# Mutating a minibinder against a spinach Lon protease

The binder covers a patch of helix, loop and strand where exposed hydrophobic side chains lie beside a cluster of charged ones. This surface belongs to the proteolytic domain of peroxisomal Lon protease homolog 2 from Spinacia oleracea.

Target sequence: VSNPGVSVGLVWTAFGGEVQFVEASVMAGKGELRLTGQLGDVIKESAQIALTWVRARAMELNLVATGEINLMEGRDIHIHFPAGAVPKDGPSAGVTLVTALVSLLSQKRMRADTAMTGEMTLRGLVLPVGGVKDKVLAAHRYGIKRVILPERNLKDLVEVPSAVLSNLEIIYAKRMEVLEQAFEGG

Starting binder: GQAEIARQVRELLDLVGDMIDREELIEEVLQRHLARAEDLLRRADSSSRAQLIYLLKAIRSLIRRAERAAQ

Computed backbone of the complex, before any changes:
Amino acid sequence: VSNPGVSVGLVWTAFGGEVQFVEASVMAGKGELRLTGQLGDVIKESAQIALTWVRARAMELNLVATGEINLMEGRDIHIHFPAGAVPKDGPSAGVTLVTALVSLLSQKRMRADTAMTGEMTLRGLVLPVGGVKDKVLAAHRYGIKRVILPERNLKDLVEVPSAVLSNLEIIYAKRMEVLEQAFEGG
Amino acid sequence: GQAEIARQVRELLDLVGDMIDREELIEEVLQRHLARAEDLLRRADSSSRAQLIYLLKAIRSLIRRAERAAQ
Repeated sequence: VSNPGVSVGLVWTAFGGEVQFVEASVMAGKGELRLTGQLGDVIKESAQIALTWVRARAMELNLVATGEINLMEGRDIHIHFPAGAVPKDGPSAGVTLVTALVSLLSQKRMRADTAMTGEMTLRGLVLPVGGVKDKVLAAHRYGIKRVILPERNLKDLVEVPSAVLSNLEIIYAKRMEVLEQAFEGG
Repeated sequence: GQAEIARQVRELLDLVGDMIDREELIEEVLQRHLARAEDLLRRADSSSRAQLIYLLKAIRSLIRRAERAAQ
């Protein structure tokens, strides 16, 4: 991906699977998280969970200097889901949101050949999602080579044609620490 | 034939998936699943090969996880 703060997700719509970009920017402010892209309540909650997880582990992730108290001090973060006119909801962008935030705050770029899907909990567990067949097919159509997928979705791979699977690398996620596999230089 | 292999791959994916869901990582059971998956891979054509490769990768990862938990 060309810029830090951009991550690549996989979504399931009424029309099948699609690649979903998530864009994050940081600016001077008073600690607010702003969200745009015609987002429903579930995806808004996923964004709050993602921010909380990143804030709680900011030192571990090397996002703050030793002695800093608040990752958000003096800053606002804005997360946008293009295309902005398309309504979006659901929990499966959780890992994608965390990755966008870590990418932004660490200034590391997500790999262009990688996409991801997964719901995330406050403890950093990656939960299974729906639409795996359609999401993996969409990744393949888009030219994605690596897909980060919840470990508990292993059995959903039975629905994906072997020809498609043979062109991909599936990276199983149990915990959010898998995000290291998404970044350049890994 | 290959239809029977595909059926067995599907069955094994379900069994391993259930172990993952329940977090019941019993090393002896995982080793049996590994051996079964390796046998199927030797006999599989291209229609089942990719799924078997991903299944083997998952089983090996689970075995390493079970071994770490036992120390």

The binder has 71 residues, so all higher residue numbers belong to the target. All structures and mutation effects come from a model's predictions, not from measurements. Each design is made from and compared with the reference, the best design so far.

## Design 1: E23W

Problem: Glu23, in a binder loop, forms a salt bridge with the target's Lys174. What happens when it becomes tryptophan?

Solution: Predicted binding is weaker, and the model cannot place the binder with confidence. Exchanging a complementary charge for a bulky ring may be responsible.

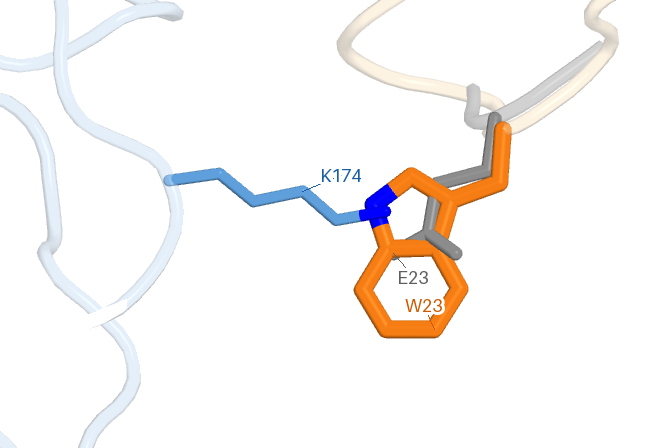
E23W near Lys174, with the old side chain in gray, the new one in orange and target residues in blue. Throughout, dashed lines are the polar contacts of just the one model drawn; the description keeps to bonds found in a majority of the models.

## Design 2: Y54I

Problem: Tyr54, in helix 3, lies against Leu157, Leu165, Glu169 and Ile170 and hydrogen-bonds to the backbone of Leu165 and Leu168. How does isoleucine compare?

Solution: It is predicted to bind better, and Y54I enters the reference. Ile54 gives up the hydrogen bonds and touches Leu157, Leu165, Ile170 and Tyr172. This hydrophobic patch may accommodate a smaller side chain more easily than an aromatic ring.

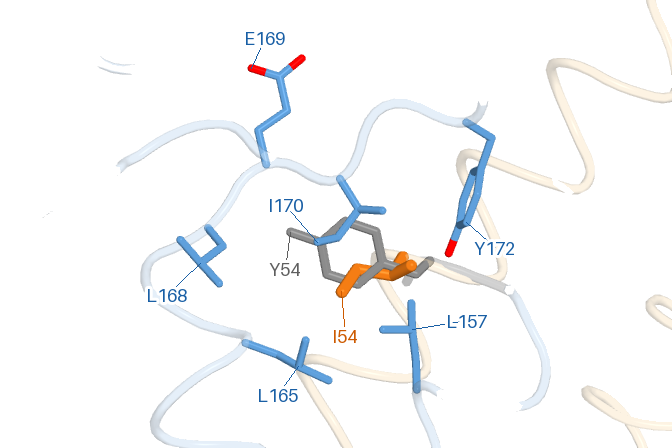
Y54I among Leu157, Leu165, Leu168, Glu169, Ile170 and Tyr172.

## Design 3: D21Y

Problem: Asp21, in helix 1, forms salt bridges with Arg152 and Lys155. What does tyrosine do here?

Solution: The mutation is predicted to be very damaging, and no reliable pose emerges. The basic target residues probably favor a compact, negatively charged partner, whereas tyrosine is large and neutral.

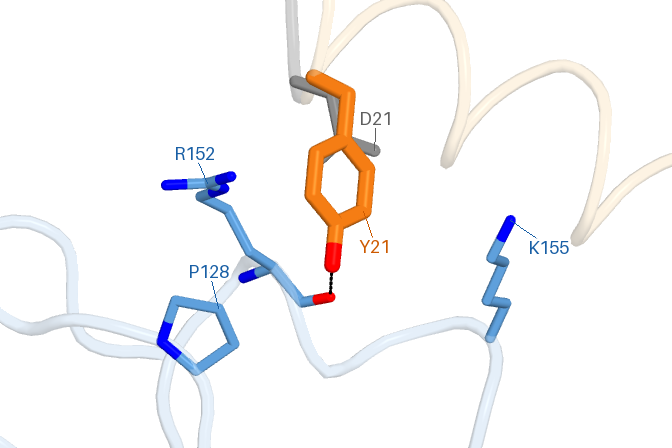
D21Y with the target's Pro128, Arg152 and Lys155.

## Design 4: A50W

Problem: Ala50, early in helix 3, rests on Ser162, Leu165 and Ser166. How does tryptophan fare against this target helix?

Solution: The design is predicted to bind worse. Trp50 keeps those neighbors and adds a backbone hydrogen bond to Ser162, but the binder's Ser47 loses its own bond to that residue. The large ring may disturb the close approach of the chains.

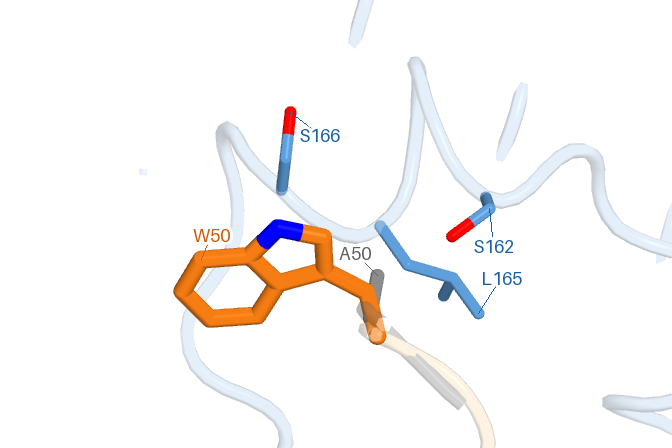
A50W beside Ser162, Leu165 and Ser166.

## Design 5: R49S

Problem: Arg49, in helix 3, only grazes Ser162. Does changing it to serine matter?

Solution: By the model, this design is less likely to bind. Ser49 has no lasting target contact. The binder's Ala58 and Ser61 gain hydrogen bonds to Tyr172, while packing is lost between Val16 and Leu154, Ala50 and Ser162, and Ile54 and Tyr172. These scattered changes suggest that the binder shifts on the surface.

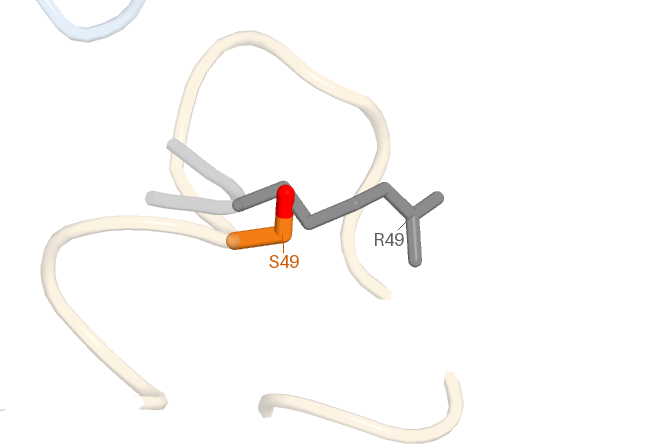
R49S, with no target residue near enough to draw.

## Design 6: D21E

Problem: Glutamate keeps the charge that pairs Asp21 with Arg152 and Lys155, but is a methylene longer. What follows?

Solution: The mutation is predicted to weaken binding. Glu21 pairs with Arg152 but no longer with Lys155. Together with D21Y, this suggests that both charge and reach matter.

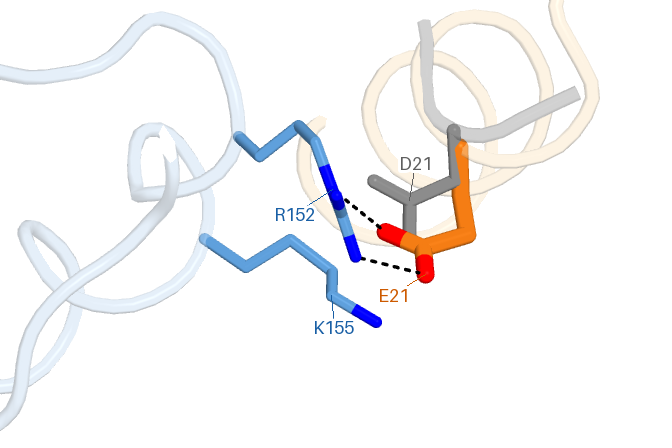
D21E beside Arg152 and Lys155.

## Design 7: I20W

Problem: Ile20, in helix 1, leans against Glu151 and Arg152 in a target loop. What is the effect of tryptophan?

Solution: Predicted binding is far weaker. The pose is too uncertain to reveal new contacts, but the indole may be too large for the space beside the loop.

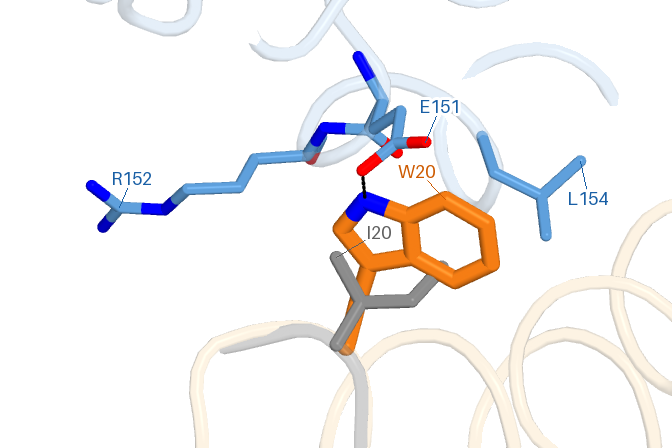
I20W with Glu151, Arg152 and Leu154.

## Design 8: I54F

Problem: Ile54 contacts Leu157, Leu165, Ile170 and Tyr172. How does phenylalanine do on this patch?

Solution: It is predicted to bind worse. Phe54 touches Leu165, Glu169 and Ile170, losing Leu157 and Tyr172. The binder's Gln51 leaves Leu165 and gains hydrogen bonds to the backbone of Leu157 and Val158. As with tyrosine, a rigid ring seems to fit less well than isoleucine.

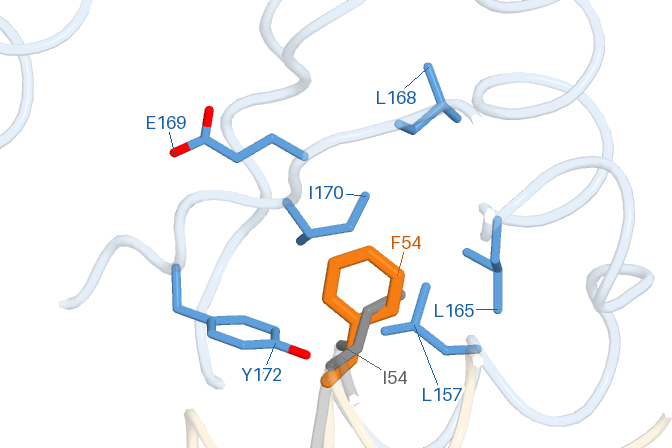
I54F among Leu157, Leu165, Leu168, Glu169, Ile170 and Tyr172.

## Design 9: A50G

Problem: Ala50 sits against Ser162, Leu165 and Ser166. What happens when glycine removes its methyl group?

Solution: Predicted binding is stronger, and A50G joins Y54I in the reference. Gly50 trades that packing for a backbone hydrogen bond to Ser162. Elsewhere, Ile20 gains contact with Leu154 and Ile54 loses Tyr172. Trp50 makes a backbone bond to Ser162 too, so the advantage probably lies in forming it without crowding.

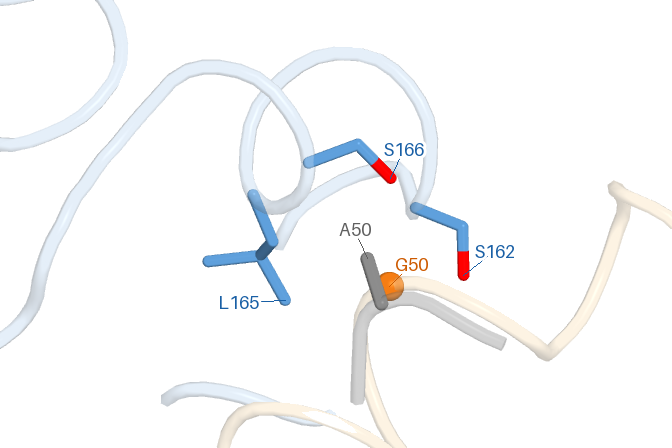
A50G beside Ser162, Leu165 and Ser166.

## Design 10: A58L

Problem: Ala58, in helix 3, touches Leu154 and Tyr172. How does a larger hydrophobic residue, leucine, compare?

Solution: The mutation is predicted to be damaging. Leu58 has the same partners, and Asp21 gains a backbone hydrogen bond to Arg152. However, Ile20 loses Leu154, and Ile54 exchanges Leu157 for Tyr172. The added bulk may displace neighboring packing.

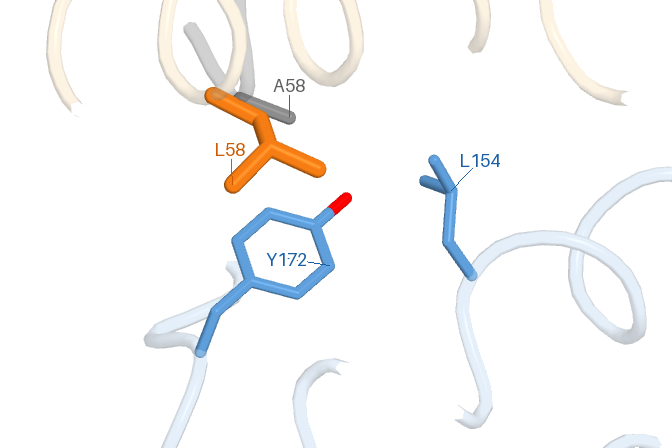
A58L with Leu154 and Tyr172.

## Design 11: I54Q

Problem: Ile54 now rests on Leu157 and Leu165. What does polar glutamine do in its place?

Solution: Predicted binding is far stronger, and the reference now carries Gln54 with Gly50. Gln54 lies against Leu157, Leu165 and Ile170, hydrogen-bonds to the backbone of Leu165 and Leu168, and makes a backbone hydrogen bond with Tyr172. Its slim, flexible chain and terminal amide appear to recover tyrosine's polar contacts without the bulk of a ring.

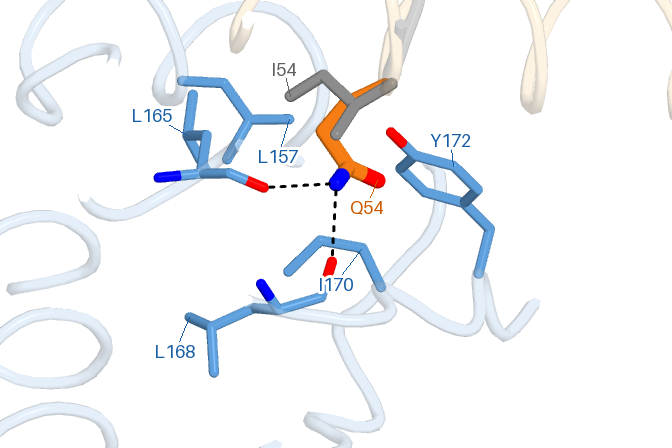
I54Q among Leu157, Leu165, Leu168, Ile170 and Tyr172.

## Design 12: R49L

Problem: In this reference, Arg49 makes a backbone hydrogen bond to Ser162. What if it becomes leucine?

Solution: The design is much less likely to bind, by the model, which finds no trustworthy pose. Serine is also unfavorable here, but the contacts do not explain the preference for arginine.

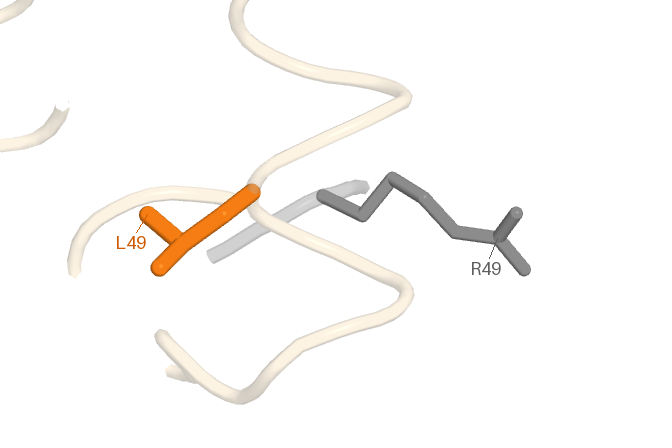
R49L, with the old binder laid onto the new pose and no target residue near enough to draw.

## Design 13: A58W

Problem: Ala58 still contacts Leu154 and Tyr172. How does tryptophan fare beside them?

Solution: It is predicted to bind far worse. Trp58 spreads over Glu151, Asn153, Leu154, Leu157 and Tyr172, and other contacts appear nearby. Yet Ile20 loses Leu154, and the binder's Lys57 loses its hydrogen bond to the Ile170 backbone. As with leucine, bulk probably disrupts the surrounding fit, even while touching more of the target.

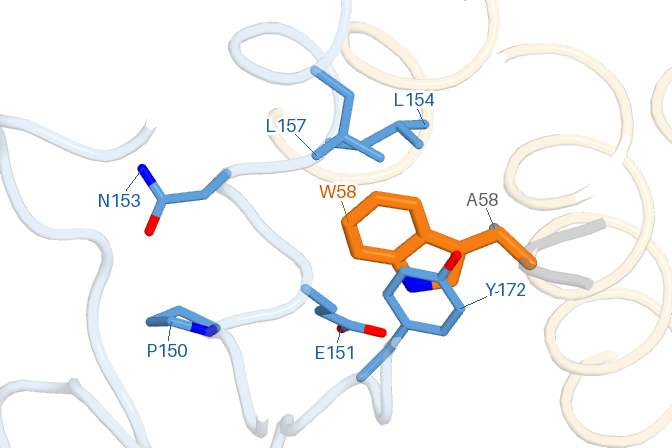
A58W with Pro150, Glu151, Asn153, Leu154, Leu157 and Tyr172.

## Design 14: G17Y

Problem: Gly17, in helix 1, makes only glancing contact with Leu154 and Lys155. What comes of placing tyrosine there?

Solution: Predicted binding weakens. Tyr17 lies against Arg152 and Lys155, while Asp18 loses its salt bridge to Lys155 and Ile20 loses Arg152 and Leu154. Gains elsewhere, including a salt bridge from Glu23 to Lys174, apparently fail to offset what the ring displaces.

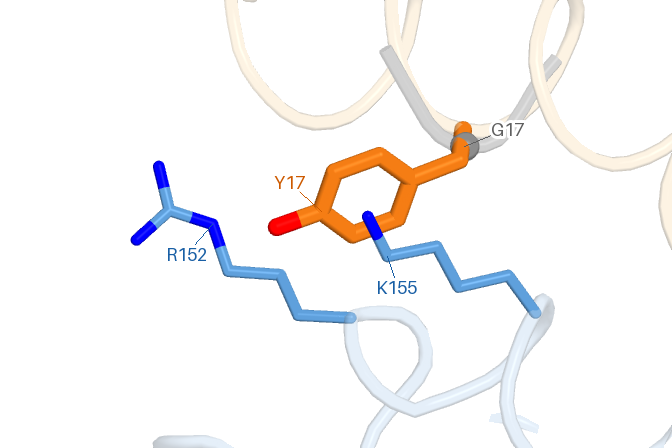
G17Y beside Arg152 and Lys155.

## Design 15: R65D

Problem: Arg65, in helix 3, forms a salt bridge with Glu151 and sits near the like charge of Lys174. What does reversing its charge do?

Solution: Predicted binding is about the same, and the reference keeps Arg65. Asp65 escapes the repulsion from Lys174 but loses the salt bridge and lies near negative Glu151. These mixed surroundings may favor neither charge.

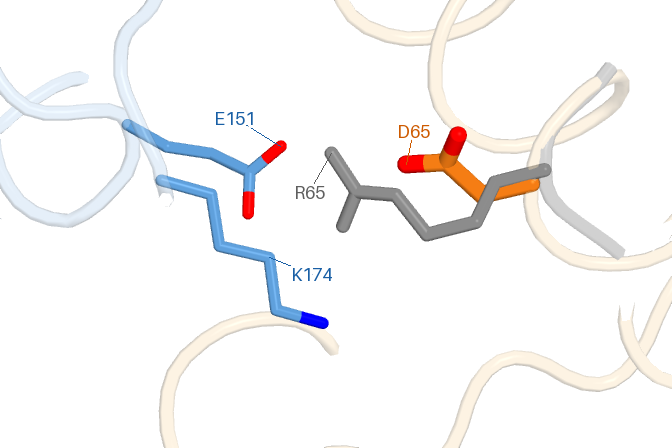
R65D with Glu151 and Lys174.

## Design 16: L13F

Problem: Leu13, in helix 1, contacts Leu154 and Val158. How does phenylalanine compare?

Solution: It is predicted to be tolerated, with little net change, and is not carried forward. Phe13 also reaches Leu157, Arg10 pairs with Glu159, and Gln51 engages Val158. Ser46 and Arg49 lose their backbone hydrogen bonds to Ser162, so gains and losses may cancel.

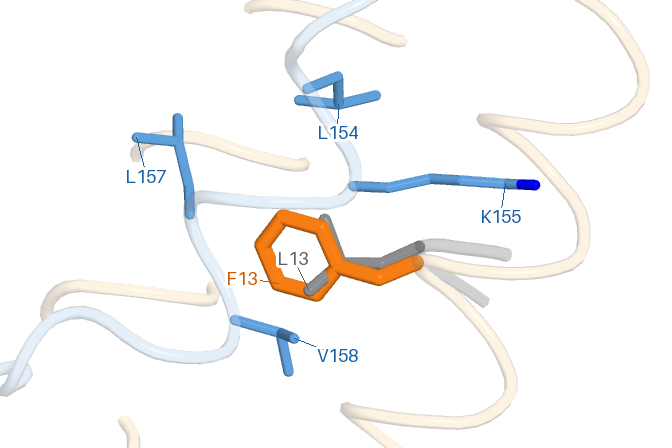
L13F with Leu154, Lys155, Leu157 and Val158.

## Design 17: L15E

Problem: Leu15, in helix 1, has no persistent target contact. What happens with glutamate?

Solution: Predicted binding is essentially unchanged, and the reference stands. Glu15 also stays clear of the target, which probably explains the result, although Glu23 gains a salt bridge to Lys174.

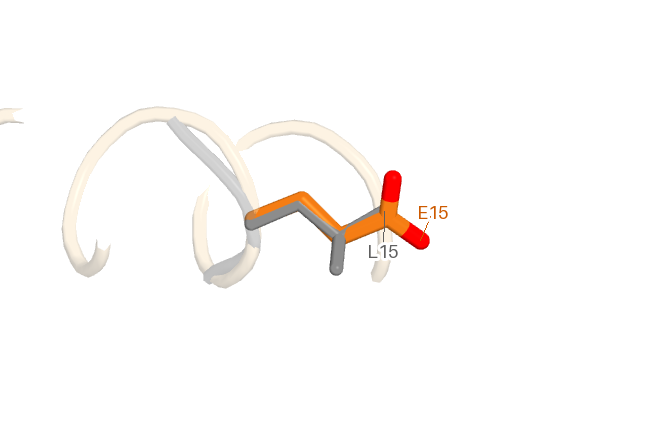
L15E, with no target residue near enough to draw.

## The final design: A50G and Y54Q

Design 11 is the best overall and is predicted to bind far better than the start, with a confidently modelled interface.

Final sequence: GQAEIARQVRELLDLVGDMIDREELIEEVLQRHLARAEDLLRRADSSSRGQLIQLLKAIRSLIRRAERAAQ

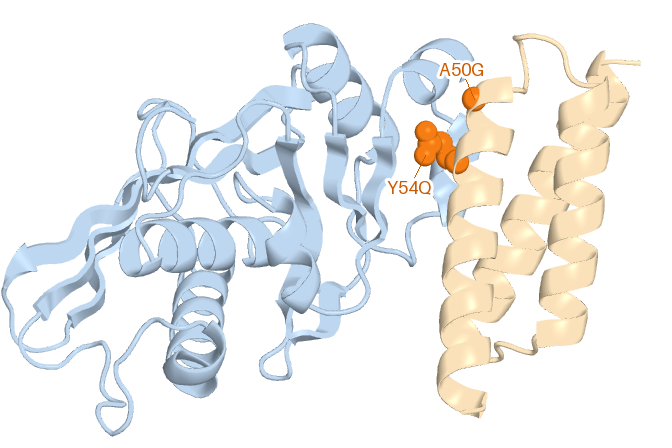
The final complex, with the target in pale blue, the binder in pale orange and the A50G and Y54Q sites as orange spheres.

## What this target wants from a binder

On helix 3, the predictions favor a close fit with hydrogen bonds involving the backbone. Glutamine does best among the residues tried at position 54, covering Leu157, Leu165 and Ile170 while bonding to the target's main chain, as Gln51 and Lys57 also do. Glycine is favored at 50, alanine at 58 and, for unclear reasons, arginine at 49.

On helix 1, Arg10, Leu13, Val16 and Ile20 together cover Leu154 and Val158, while Asp18 pairs with Lys155. The model prefers a short acidic side chain at 21, bridging Arg152 and Lys155. Positions 13, 15 and 65 tolerate the mutations tried.

The predictions disfavor added bulk at 17, 20, 21, 23, 50 and 58, and aromatic rings at 54. On this surface, a larger side chain often appears to disturb more than it adds.